The target is an Archease domain-containing protein.

Target sequence: MINENNYFDHDADIGIIGYGKSLEDSFEEAAEATFALMGDLSKVTPKESVSFEFEESDVELAFITWLNLLIAKAQANYLILASFKIKRMNNHWYGEGQGEPWRDEIERGIDVKGATLTMLSVKQTNGQWRSQCVVDV

Starting nanobody (VHH) sequence: QLQLVESGGGLVQAGGSLRLSCTASGSTFYMGWFRQGPGKEREFVAYIWSGGGSTYYADSVKGRFTISRDNAKNTLYLQMNSLKSEDTAVYYCAAAYIAGGHLHWVWGKGTRVTVSS

Structure prediction before any mutation:
């Protein structure tokens, strides 16, 4: 569930944070936090998907790749994504986002141009994963 | 439901200034301005954190526009200086708030700004 603790101020940009009991859960929540900036996800009916795979051994770089692939594919297909799944198998990653084409009933927010390396961190503390970075808006 | 009411639009000569206001009926997470020019898509202008004071501006308005907020009045302002004909648009107040584990967006009805040469 998204709340104020999924975001932080960073100069003229916005920080996003995903939490989870697993690494994958934290990536999925971070994707939700990112796309919630762009539109009201409570009004999205997931009926189309984008999917992708990538190789990456560095989990922090995998996080950035995950978010940037979602942003790029959503933009290319004129979609707003609201449901996210990612799975890691060794250094291979399988990602999926589900949503729908933009329509007027989905209130728009601000554009997110991409995820950056600024304040990038993927850590587990006290049994909870936290994945964060600054996104360009 | 959160309500937003804009005011302050009008006719102004190029190079002039205008101040827009937006009053919210309740607490917000973000507040900001968008605009839609004749025959154009709606575009982002500026945002402000409700609690933090951090501001974000579109490149086309940086240095000319200043967003601010009066928390006591639940009112968002946009000070527009050095206005250009390209700034002619309907200006919309937008806000985000958190409810039921979701971030929601709401929009005002808009206020018209016309910049004459």
């Amino acid at each position: 569930m998204i709340n104020e603790n999924n975001y932080f101020d960073h100069d003229a940009d916005i920080g996003i944070i995903g939490y989870g009991k697993s690494l994958e859960d934290s990536f999925e929540e971070a994707a939700e936090a990112t796309f919630a900036l762009m539109g009201d996800l409570s009004k999205v009916t997931p009926k189309e998907s984008v999917s992708f795979e990538f190789e990456e051994s560095d989990v922090e770089l995998a996080f950035i790749t995950w978010l940037n692939l979602l942003i790029a594919k959503a933009q290319a297909n004129y979609l707003i994504l609201a449901s996210f799944k990612i799975k890691r198998m060794n250094n291979h990653w399988y990602g999926e986002g589900q949503g729908e084409p933009w329509r007027d009933e989905i209130e728009r927010g601000i554009d997110v141009k991409g995820a950056t390396l600024t304040m990038l961190s993927v850590k587990q503390t006290n049994g909870q994963w936290r994945s964060q970075c600054v996104v360009d808006v | 439901q959160l309500q937003l009411v804009e005011s302050g639009g009008g006719l102004v000569q190029a190079g002039g200034s205008l101040r827009l206001s937006c009053t919210a009926s309740g607490s917000t997470f973000y507040m900001g301005w968008f605009r839609q020019g004749p025959g154009k898509e709606r575009e982002f202008v500026a945002y402000i954190w409700s609690g933090g004071g951090s501001t974000y501006y579109a490149d086309s308005v940086k240095g000319r526009f200043t967003i601010s907020r009066d928390n006591a009045k639940n009112t968002l302002y946009l000070q527009m200086n050095s206005l250009k004909s390209e700034d002619t648009a309907v200006y919309y107040c937008a806000a985000a708030y958190i409810a039921g584990g979701h971030l929601h967006w709401v929009w005002g009805k808009g206020t018209r700004v016309t910049v004459s040469s």

Every structure and every effect on binding described here is a computed prediction, not a measurement.

The starting nanobody has no reliable placement on the target, so its Ile98 has no contacts to speak of. Does I98F strengthen or weaken the complex? It is predicted to strengthen it greatly, and this candidate becomes the best design so far. The binder now settles into a defined position, with Phe98 against target Ile2, Asn3, Glu4 and Tyr7. A broad, nonpolar ring probably covers this N-terminal patch better than a branched side chain can.

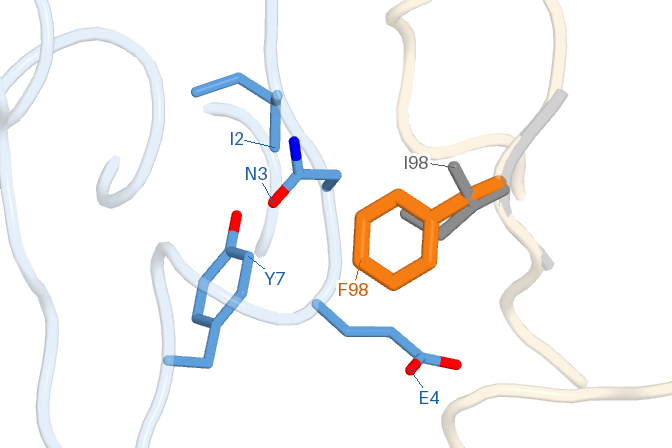
I98F is shown with the old side chain in gray, the new one in orange, and target Ile2, Asn3, Glu4 and Tyr7 in blue. The close-ups each come from a single predicted structure, whose polar contacts are dashed; a bond that most other predictions lack is treated as absent in the text.

Binder Leu103 rests against target Ala36 and Leu37. If L103F were the only difference from the best design so far, would binding remain the same? No, predicted binding falls sharply, and Leu103 stays. The candidate has no dependable docking position, perhaps because the space beside this target helix fits leucine but not a larger, rigid ring.

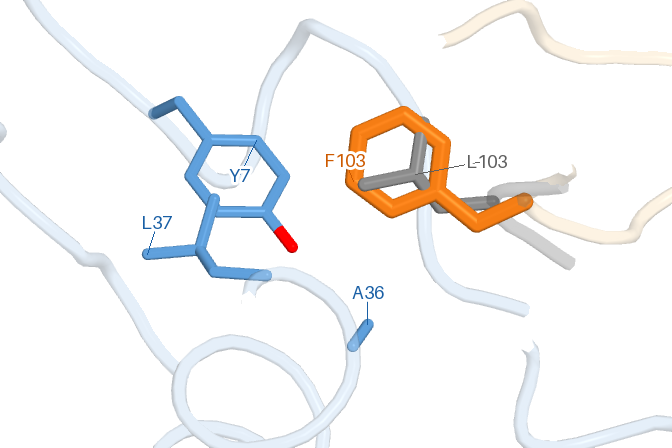
L103F is shown beside target Tyr7, Ala36 and Leu37.

Binder Tyr56 hydrogen-bonds to target Asp9 and the backbone of Asp11 and Asp13, and touches Asp11 and Ala12. Binder Trp105 hydrogen-bonds to the backbone of target Ala36 and lies against Leu37, Gly39, Asp40 and the loop from Glu107 to Ile110. Could you order Y56F+W105E without worrying about losing binding? No, binding is expected to drop steeply, and neither replacement is kept. No convincing complex forms. Putting a negative charge near target Asp40 and Glu107 is a plausible cause, but this pair cannot separate it from the loss of the tyrosine hydroxyl.

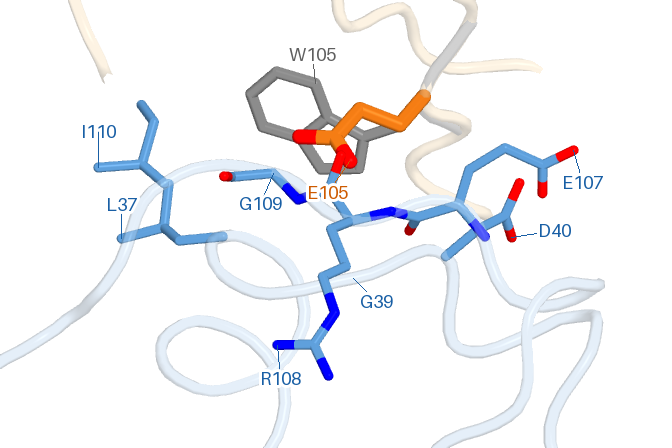
W105E is laid onto the earlier design's pose, with target Leu37, Gly39, Asp40 and Glu107 to Ile110.

Binder His104 sits against target Asp40 and hydrogen-bonds to it and to Ser42. In what direction, if any, would H104Q move binding? Far downward, according to the prediction, so His104 remains. The binder can no longer be placed with confidence. Glutamine also forms hydrogen bonds, but its flexible chain may not present them in the geometry that the histidine ring provides.

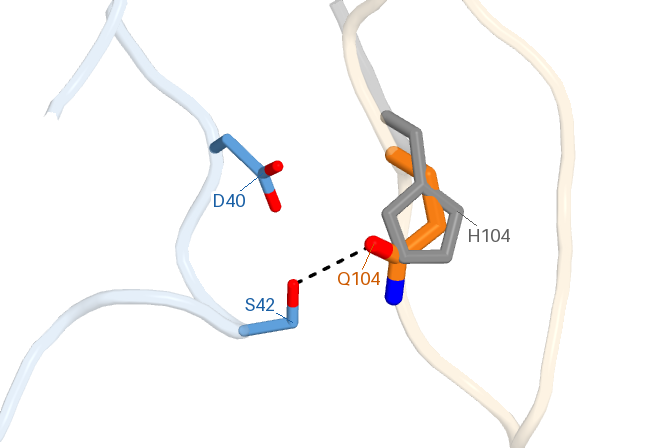
H104Q is shown with target Asp40 and Ser42.

Binder Phe98 covers the target's N-terminal patch, while binder Trp105 spans the target's Leu37 region and Glu107 loop. Is F98V+W105F favourable or unfavourable for binding? It is computed to be strongly unfavourable, and the pair is set aside. The candidate finds no settled position. Both side chains shrink, and phenylalanine lacks tryptophan's hydrogen-bond donor, so either replacement or both could be responsible.

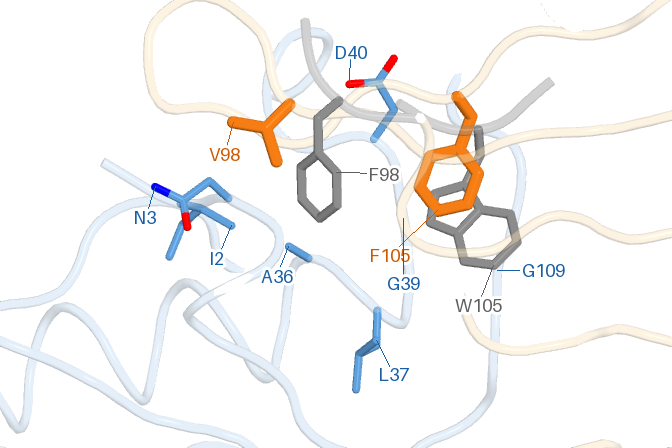
F98V+W105F is shown with target Ile2, Asn3, Ala36, Leu37, Gly39, Asp40 and Gly109.

Binder Trp105 combines its bond to the backbone of target Ala36 with wide contact on the neighbouring loops. Does W105S strengthen or weaken the complex? It weakens the modelled complex, so tryptophan is retained. Ser105 touches target Glu107 and makes a backbone hydrogen bond with Asp40, but the other contacts at this position disappear, and binder Tyr30 leaves target Ile14. Serine seems too small to bridge the surfaces that tryptophan joins.

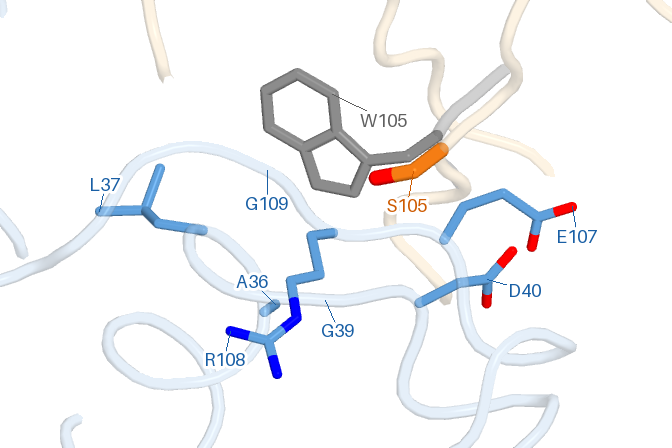
W105S is shown among target Ala36, Leu37, Gly39, Asp40 and Glu107 to Gly109.

Binder Phe29 leans on target Glu4 and Tyr7, and binder Tyr56 hydrogen-bonds along the target stretch from Asp9 to Asp13. If F29L+Y56F were the only change to the best design so far, would binding hold steady? No, it is predicted to decrease, and both replacements are dropped. Leu29 reaches only target Tyr7, while Phe56 loses the hydrogen bonds and lies against target Ala12, Asp13, Ile14 and Val137. The smaller side chain at 29 and the missing hydroxyl at 56 may each contribute.

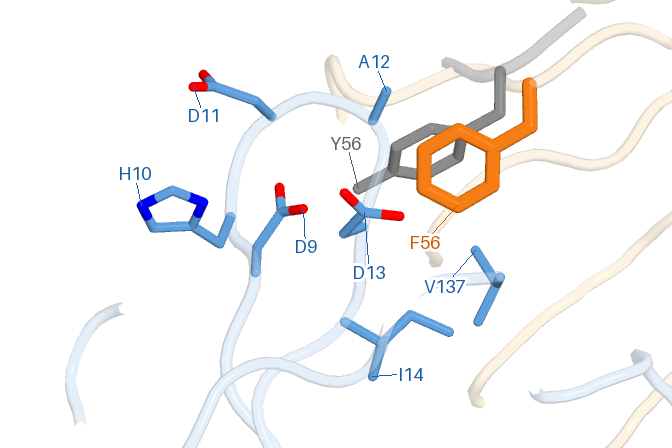
Y56F is shown with target Asp9 to Ile14 and Val137.

Binder Tyr30 contacts target Ile14 and Ile110, and binder Ser54 hydrogen-bonds to target Asp9. Is Y30H+S54G safe to order without losing binding? No, expected binding drops, and the best design so far is unchanged. Gly54 still bonds to target Asp9 through its backbone, but His30 makes no lasting contact. Binder Leu103 also loses target Leu37, and binder Trp105 loses target Ile110. Polar histidine may suit the isoleucines poorly, though the flexibility added by glycine could matter too.

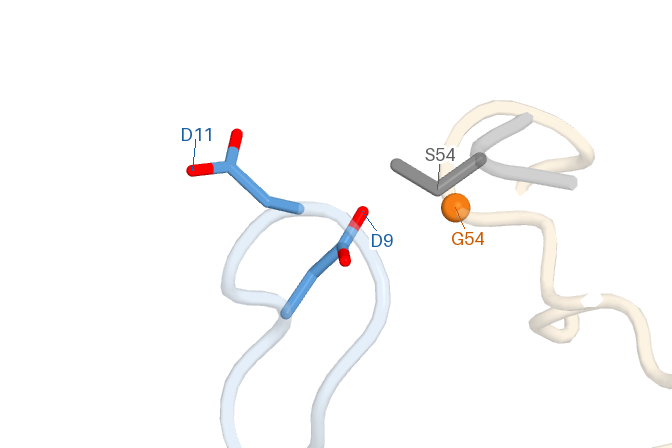
S54G is shown next to target Asp9 and Asp11.

Binder Gly101 shares a backbone-to-backbone hydrogen bond with target Ile2. Which way, if at all, would G101W move binding? Downward in the prediction, so glycine stays. Trp101 touches target Met1, but the bond to Ile2 is gone. Binder Tyr47 gains a hydrogen bond to the backbone of target Ala12, while binder Leu103, His104 and Trp105 lose target Leu37, Ser42 and Ile110, respectively. The added bulk probably shifts the whole binding loop.

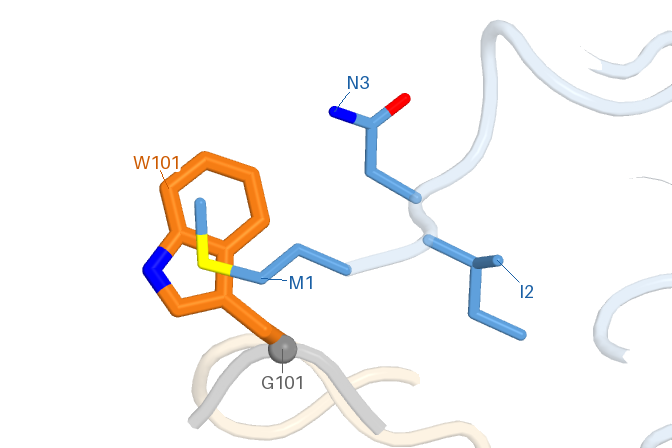
G101W is shown with target Met1, Ile2 and Asn3.

Binder Tyr30 lies against the nonpolar target residues Ile14 and Ile110. Is Y30F favourable or unfavourable? It is predicted to be favourable for binding, and it joins I98F in the best design so far. Phe30 contacts target Ile14 and Leu37, and binder Ser54 gains a backbone hydrogen bond with target Asp9. This greasy surface likely prefers a ring without a polar group, since a hydroxyl is costly to bury when it has no partner.

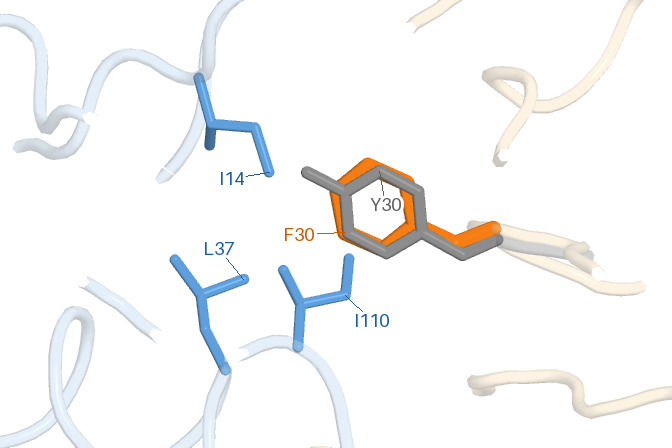
Y30F is shown with target Ile14, Leu37 and Ile110.

In this updated design, binder Phe98 still meets target Ile2, Asn3, Glu4 and Tyr7. Does F98H make the complex stronger or weaker? Much weaker, as modelled, and Phe98 is kept. His98 stays against target Asn3 and Glu4 and adds a hydrogen bond to the Glu4 backbone, but gives up Ile2 and Tyr7. The new bond apparently cannot repay the lost hydrophobic contact.

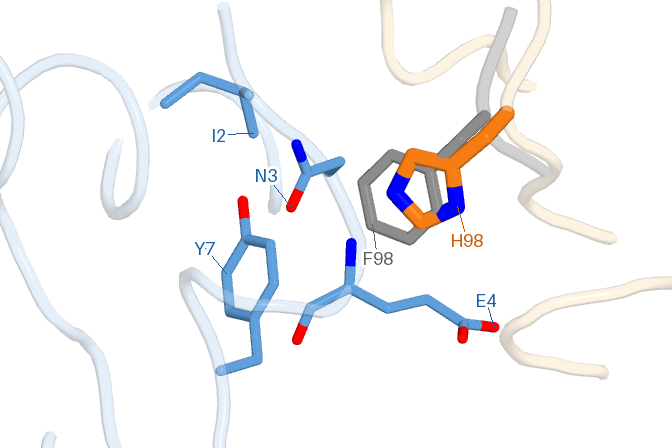
F98H is shown beside target Ile2, Asn3, Glu4 and Tyr7.

If F98V alone replaced the binder ring that covers target Ile2, Asn3, Glu4 and Tyr7, would binding remain the same? No, computed binding decreases greatly, so the ring stays. Val98 reaches only target Asn3 and Glu4, and binder Tyr56 loses a hydrogen bond to the backbone of target Val137. Together with the starting isoleucine, this suggests that being hydrophobic is not enough here: the side chain must also stretch from target Ile2 to Tyr7.

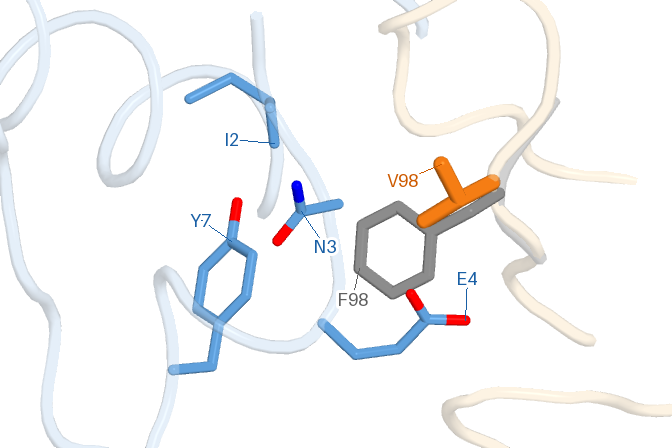
F98V is shown with target Ile2, Asn3, Glu4 and Tyr7.

Binder Trp105 now bonds to the backbone of target Ala36 and touches Leu37, Gly39 and Glu107 to Ile110. Could you order W105Y and count on keeping binding? No, a large loss is predicted, and tryptophan remains. Tyr105 hydrogen-bonds to the backbone of target Ala36 and Leu37 and touches Gly39, Asp40 and Gly109, but misses Glu107, Arg108 and Ile110. Binder Phe30 loses target Leu37, binder Tyr47 loses target Ile14, and binder Tyr56 trades its bond to the backbone of target Val137 for one to Asp13. The breadth of tryptophan's double ring seems to matter more than added hydrogen bonding.

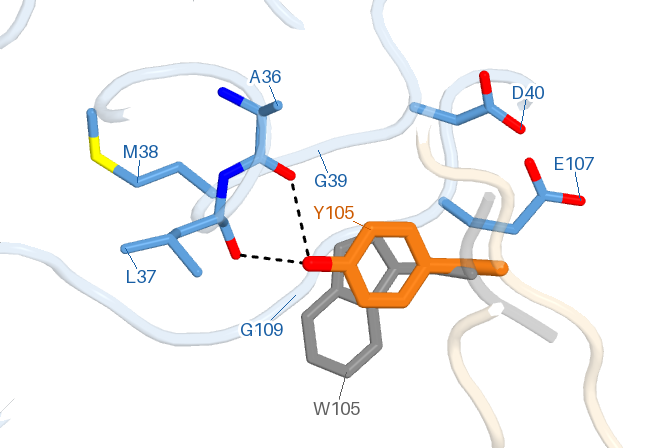
W105Y is shown with target Ala36 to Asp40, Glu107 and Gly109.

Binder Gly100 only grazes target Met1. In what direction, if any, would G100K move binding? In neither: predicted binding stays about where it is, and the replacement is not carried forward. Lys100 likewise just brushes target Met1, so its side chain probably points into solvent, where it has little to gain or disturb.

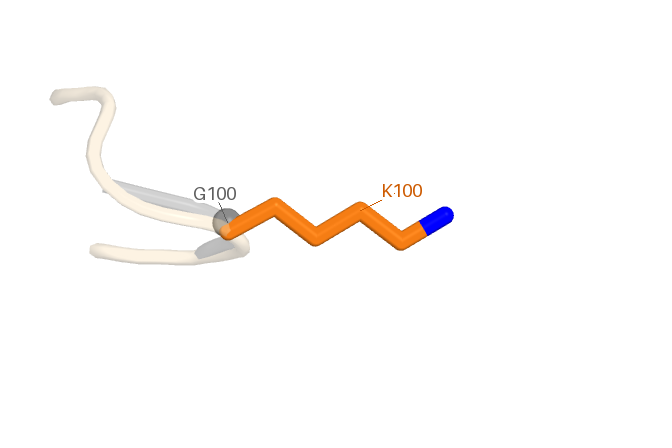
G100K is shown with no target residue near enough to be drawn.

Binder Tyr47 hydrogen-bonds to the backbone of target Ala12 and contacts Ile14 and Ile110, while binder Gly53 hardly reaches target Asp9. Is Y47R+G53R favourable or unfavourable for binding? The prediction is favourable, and both replacements enter the best design so far. Arg47 keeps the bond to target Ala12 and lies against Val137, whereas Arg53 has no persistent partner. Nearby, binder Phe29 moves from target Glu4 to Ile14, binder Phe30 exchanges target Ile14 and Leu37 for Ile110, and binder Trp49 picks up target Leu37. Positive charge may complement target Asp9, Asp11 and Asp13, or the repacking may help, but neither arginine can be credited alone.

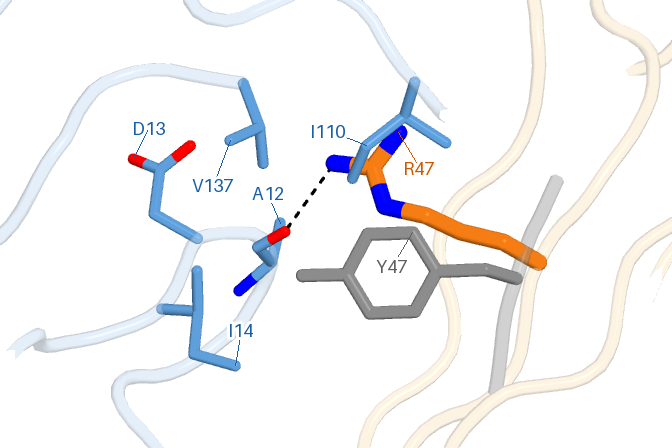
Y47R is shown with target Ala12, Asp13, Ile14, Ile110 and Val137.

With the arginines in place, binder Phe98 continues to cover target Ile2, Asn3, Glu4 and Tyr7. Does F98Y strengthen or weaken the complex? It is predicted to weaken it severely, so phenylalanine stays. Tyr98 touches the same target residues, so the local contacts do not explain the result. Farther away, binder Trp105 loses a backbone hydrogen bond with target Asp40, and both it and binder Trp107 lose target Glu107. The extra hydroxyl may be nudging the binder out of alignment.

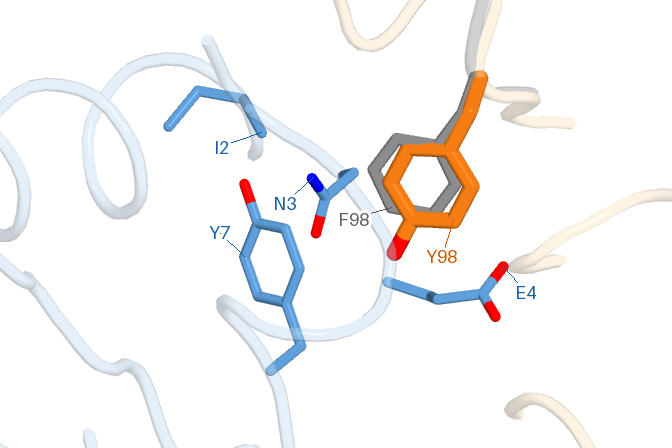
F98Y is shown against target Ile2, Asn3, Glu4 and Tyr7.

The best design overall carries Y30F+Y47R+G53R+I98F. It ranks far above the start in predicted binding, and its interface is modelled with confidence.

Final sequence: QLQLVESGGGLVQAGGSLRLSCTASGSTFFMGWFRQGPGKEREFVARIWSGGRSTYYADSVKGRFTISRDNAKNTLYLQMNSLKSEDTAVYYCAAAYFAGGHLHWVWGKGTRVTVSS

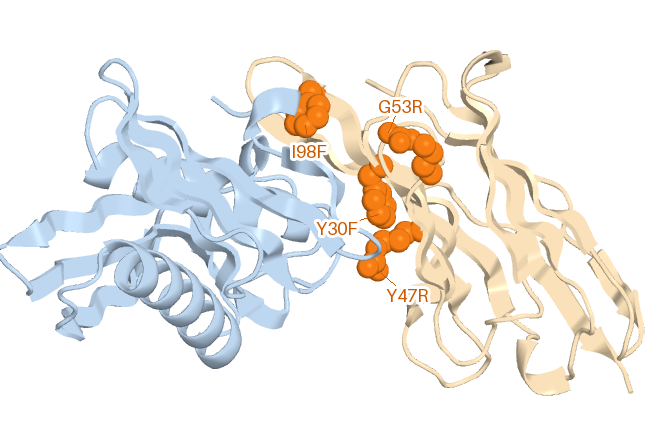
The whole final complex is shown with the target in pale blue, the binder in pale orange, and the side chains that differ from the start as orange spheres.

Against this target, the predictions favor a binder anchored by Phe98 and Trp105. Position 98 calls for a plain aromatic ring that reaches target Ile2 and Tyr7, with isoleucine, valine, histidine and even tyrosine all faring far worse. Position 105 calls for tryptophan, which bonds to the backbone of target Ala36 while covering Glu107 to Ile110, as neither serine nor tyrosine does. Between these anchors, the preferred binder residues are glycine at 101 beside the target Ile2 backbone, leucine at 103 against target Ala36, and histidine at 104 for hydrogen bonds to target Asp40 and Ser42. Binder position 100 tolerates lysine without apparent benefit.

Elsewhere on the binder, the predictions favor nonpolar phenylalanine at 30 and the arginines at 47 and 53 taken together. Phe29, Ser54 and Tyr56 are sensible to keep, although they are changed only in paired replacements. The main things to avoid are added bulk at 101 or 103, smaller side chains at either anchor, and the assumption that one aromatic residue can stand in for another.